The starting design is a 65-residue minibinder that lays a strand and two helices against CusR, a DNA-binding transcriptional activator from Pseudomonadota. All structures here are predicted, and every reported effect comes from a computed assessment of the interface rather than a measurement.

Target sequence: MTRGATRITLTSKEFTLLEFFLRHQGEVLPRSLIASQVWDMNFDSDTNAIDVAVKRLRAKIDNDFEPKLIQTVRGVGYMLEVPDGR

Starting design: QDEEIDIDASVFSLLIRYIRRFLISGKRSKSIEFFRFIRRYAEENPDGEIDDEEEIEEFFKELEQ

The binder's strand pairs with the backbone of target I8 and L10. Its first helix runs from target I8 past I61 and F65, while its second covers target F15, E19 and L22. Each step is compared with the incumbent, the best design so far, and residues belong to the binder unless marked as the target's.

With F12Y, predicted affinity is lower. Either ring rests on target I8, L10 and K60, and tyrosine adds a hydrogen bond to that lysine's backbone. The bond may not repay the cost of burying a hydroxyl in largely nonpolar surroundings.

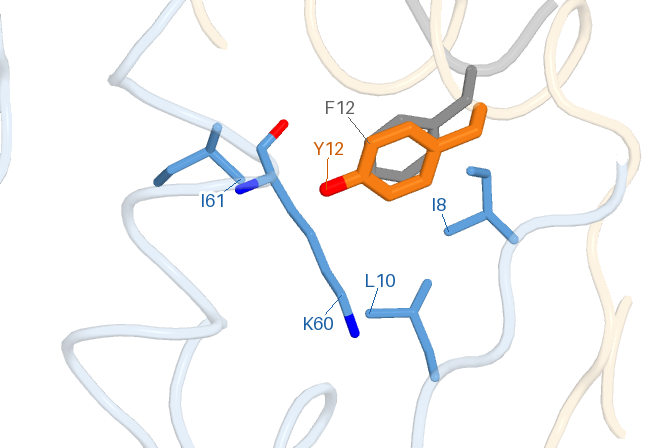
F12Y beside target I8, L10, K60 and I61, with the old side chain gray, the new one orange and target residues blue. The close-ups each come from a single predicted structure, whose polar contacts are dashed; the text follows the consensus of the predictions, so the two can differ.

E49D leaves the ranking about the same. This loop glutamate only grazes target R7, so little seems lost when the shorter aspartate makes no lasting contact.

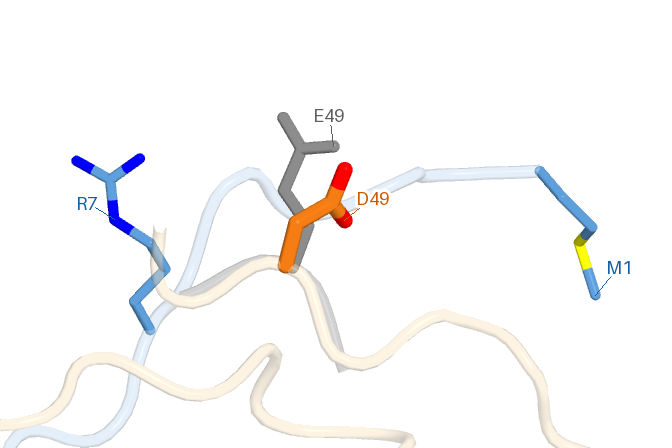
E49D near target M1 and R7.

I5V+L23M+R28H has no clear effect on predicted affinity. V5 preserves the strand pairing and the contact with target F15, M23 extends to target Q25, and H28 hydrogen-bonds to the same glutamine. Together, these extra contacts bring no evident benefit.

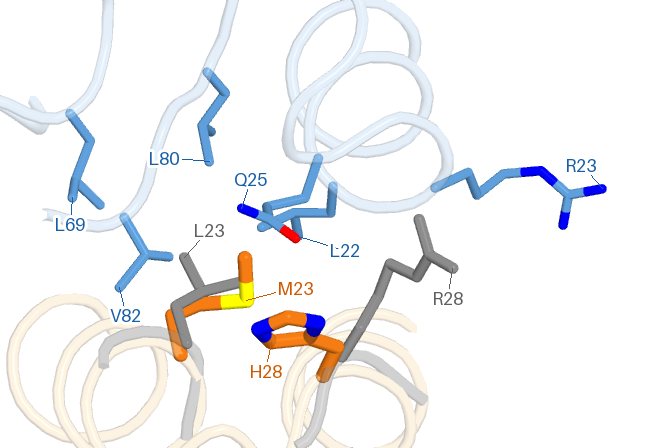
L23M and R28H with target L22, Q25 and V82.

S25L+S31K+E49R ranks far lower. Beforehand, S25 has no stable partner, while S31 and E49 merely brush target L22 and R7, respectively. The variant cannot be placed reliably on CusR, so contacts cannot identify the cause.

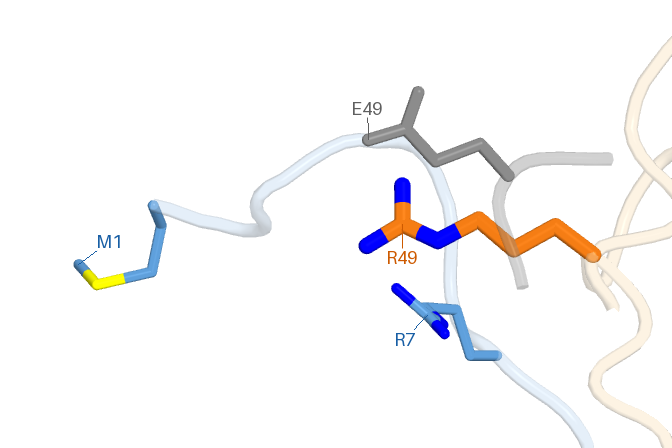
E49R near target M1 and R7.

D2P+S10Y+E49D is predicted to strengthen binding and becomes the incumbent. P2, like the aspartate before it, skims target S12; Y10 comes just within reach of target R3; and D49 stays clear. Elsewhere, I7 gains packing against target I8, I19 meets target L22, and D8 bonds to the backbone of target G4. The benefit may be indirect, and no single swap can be credited.

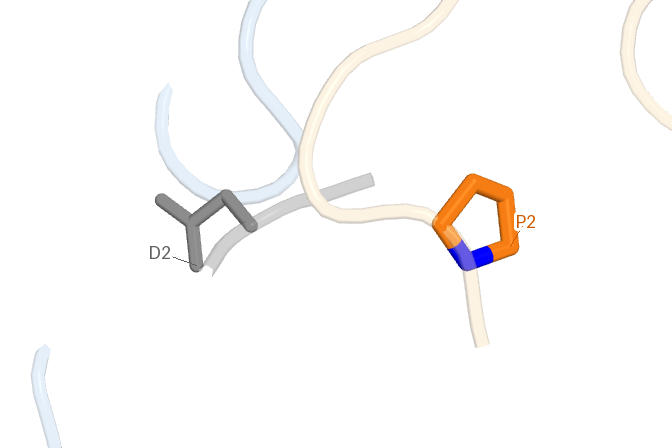
D2P, with the old binder superimposed on the new pose and no target residue near enough to draw.

After I7F, the modelled interface is about as good as before. The backbone still pairs with target I8, but the side chain's packing shifts from that residue to target L10 and F15. New salt bridges to target R7 may offset contacts lost along the strand.

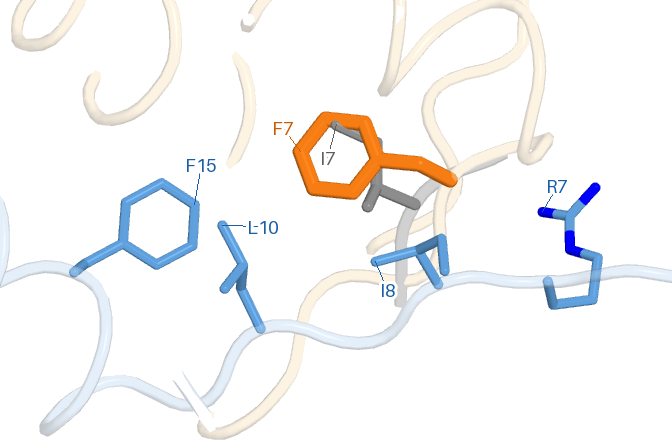
I7F among target R7, I8, L10 and F15.

R20L is expected to reduce affinity. From the first helix, arginine hydrogen-bonds to the backbone of target I61, E66 and P67 and forms a salt bridge with target D62. Leucine retains the packing against target F65 and L69 but none of these polar links, which probably explains the decline.

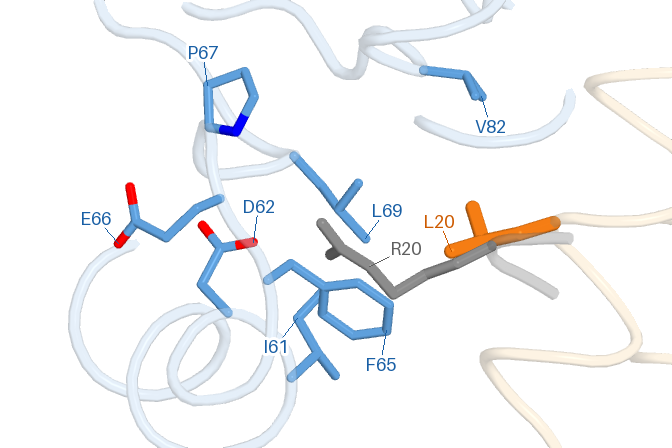
R20L facing target I61, D62, F65, P67 and L69.

Predicted affinity is much lower with R28E+I32T+D51E. In the incumbent, R28 and I32 lie against target L22 from the second helix, and D51 pairs with target R3. Reversing a charge and adding polarity beside that leucine could be costly, but the new arrangement is too uncertain to tell.

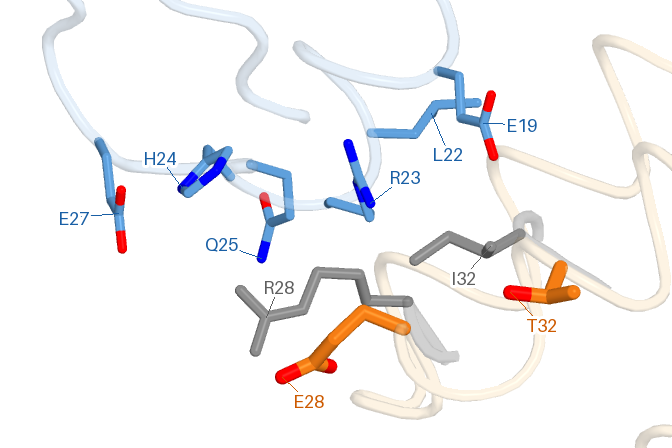
R28E and I32T near target L22, R23 and Q25.

F35V ranks roughly level with the incumbent. Valine gives up target E19 yet still reaches target F15, L18 and L22, and I38 now helps cover the phenylalanine. A smaller hydrophobic group apparently suffices here.

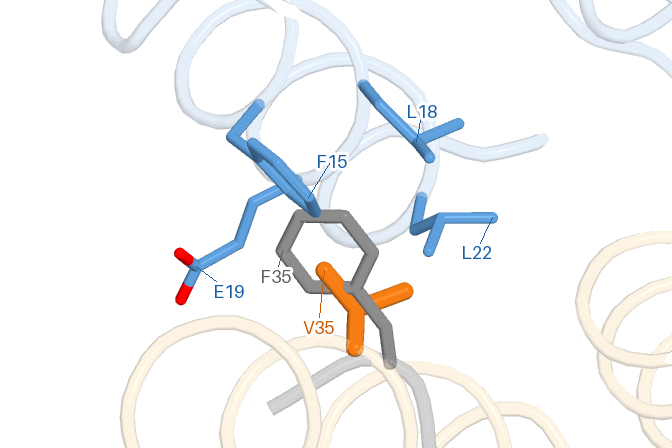
F35V against target F15, L18, E19 and L22.

With S31F, the modelled interface deteriorates sharply. The ring makes fuller contact with target L22 than serine does, while R36 loses packing against target E19 and E53 loses its salt bridge to target R3. Bulk here may disturb how the second helix sits.

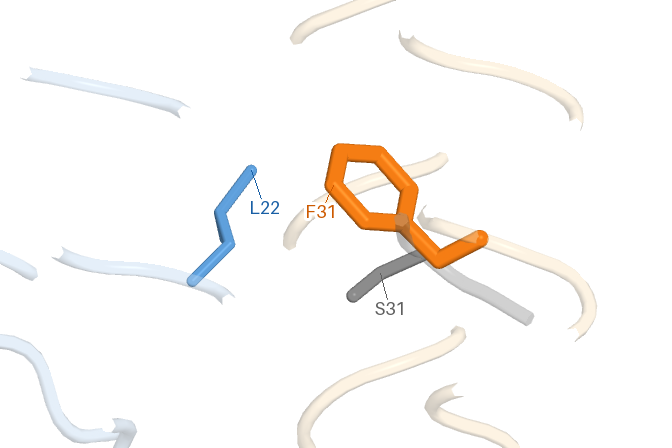
S31F beside target L22.

R20Q leaves predicted affinity essentially unchanged. Glutamine loses much of the arginine's network, including the salt bridge to target D62, but still touches target L69 and bonds to the backbone of target P67. Set beside leucine's result, this suggests that hydrogen bonding to the target's loop matters more than charge.

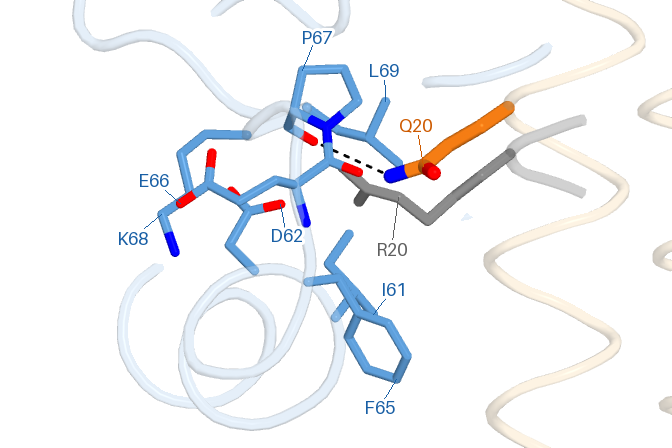
R20Q facing target D62, F65, P67 and L69.

E4N+D8G+I16L makes little difference to the ranking. N4 keeps target T9 but releases target T11, G8 loses the bond to target G4, and L16 takes over isoleucine's contacts with target I61 and F65. The main packing survives, which may explain the tolerance.

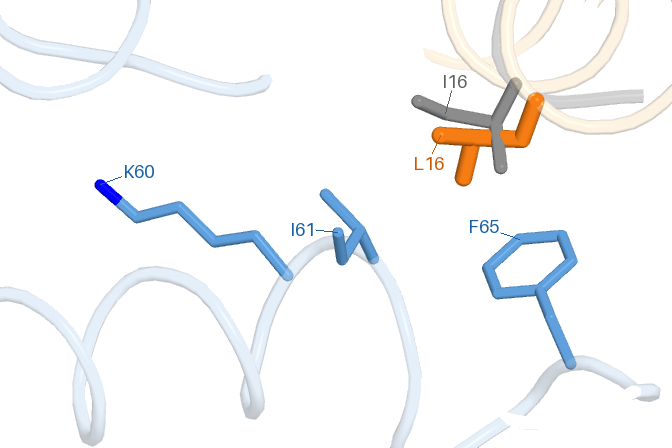
I16L beside target K60, I61 and F65.

R20L+I32V+R36K is predicted to weaken binding greatly. L20 again lacks the polar links, V32 withdraws from target L22 and scarcely reaches target R23, and K36 fails to keep the salt bridge to target E19. Since R20L alone costs less, the second-helix swaps probably add to the damage.

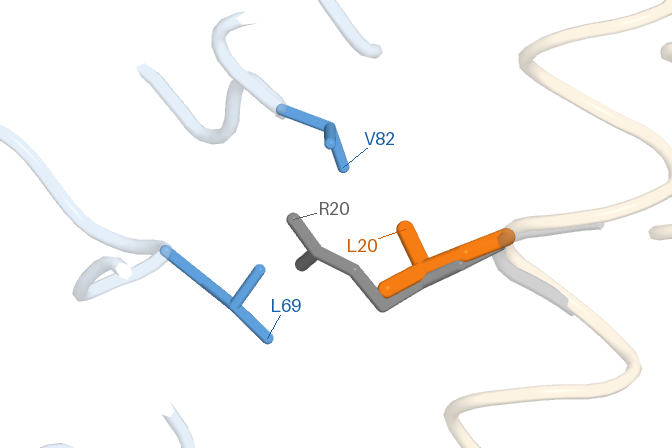
R20L near target L69 and V82, with the old binder superimposed on the new pose.

For R20A+S31G+D47E, predicted affinity is far lower. Alanine abandons the arginine's network and only grazes target V82, while G31 and E47 lose faint contacts with target L22 and R7, respectively. Glycine may also loosen the second helix, though the effects cannot be separated.

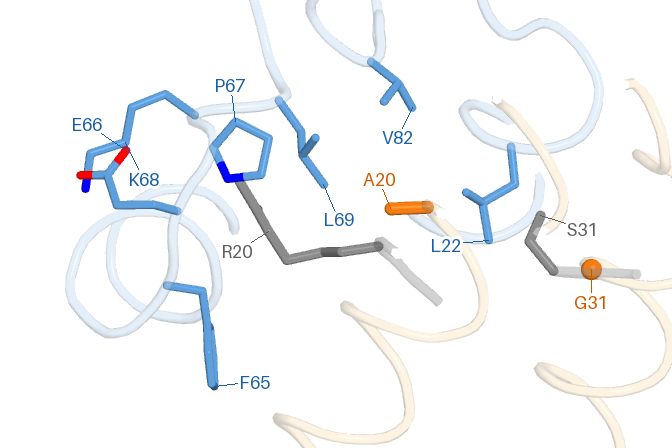
R20A and S31G with target L22, F65, P67, L69 and V82.

S31Q is expected to reduce affinity substantially. Glutamine gains a hydrogen bond to target Q25, but R36 again loses packing against target E19. The contacts hardly account for so large a drop; the parallel with phenylalanine suggests a limit on size, whatever the polarity.

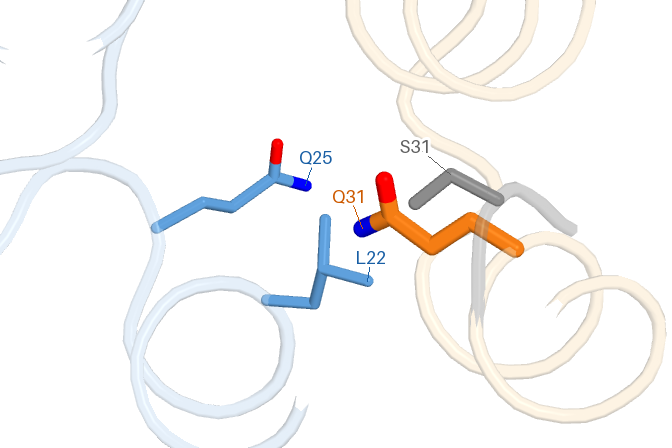
S31Q near target L22 and Q25.

E3P+I5V+D8S ranks lower. Proline, which has no amide hydrogen, loses the backbone bond that E3 makes with target S12, and S8 drops the bond to target G4. V5 keeps isoleucine's contacts, so fraying at the ends of the paired segment is a plausible cause.

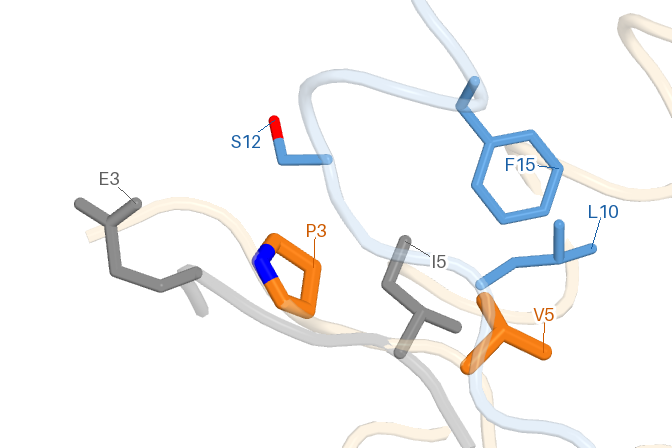
I5V and E3P along target L10, S12 and F15.

With I16A, the modelled interface improves, and the swap is kept. Alanine still touches target I61 and F65, while F12 now reaches the former and S13 and R17 the latter. Given that leucine brings no gain in its combined step, a shorter side chain may let the first helix settle closer, outweighing losses such as the salt bridge from R39 to target E19.

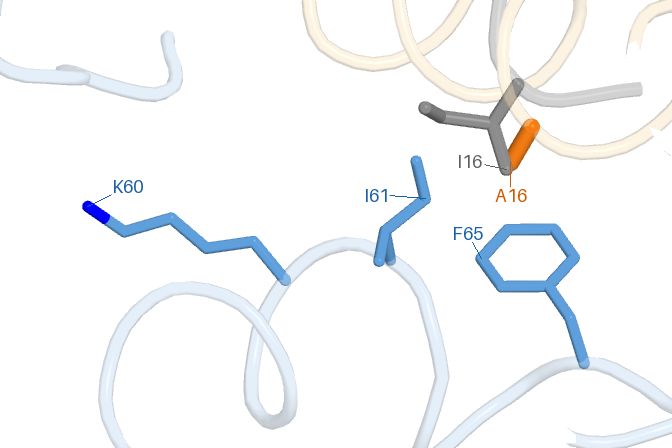
I16A beside target K60, I61 and F65.

The best design overall carries D2P+S10Y+I16A+E49D. It ranks far higher than the start, and its interface is predicted with confidence.

Final design: QPEEIDIDAYVFSLLARYIRRFLISGKRSKSIEFFRFIRRYAEENPDGDIDDEEEIEEFFKELEQ

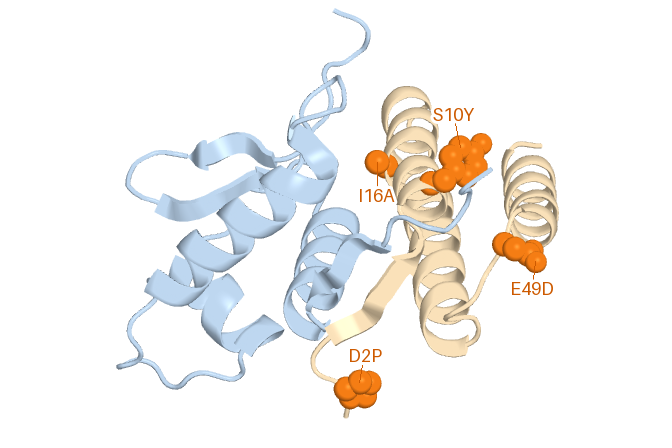
The final complex, with the target pale blue, the binder pale orange and the side chains that differ from the start as orange spheres.

Against CusR, the predictions favor unbroken backbone pairing from binder positions 3 to 9, with hydrophobic side chains at 5 and 7. On the first helix, they prefer phenylalanine to tyrosine at 12, a small alanine at 16 against target I61 and F65, and a hydrogen-bond donor at 20, arginine or glutamine, that reaches the backbone of target P67. On the second, they favor serine at 31 and accept phenylalanine or valine at 35 over target F15, L18 and L22.

The clearest things to avoid are larger side chains at 31 and a nonpolar one at 20. With less certainty, because the evidence comes from combined swaps, the predictions also favor avoiding proline at 3, keeping I32 against target L22, and keeping R36 paired with target E19.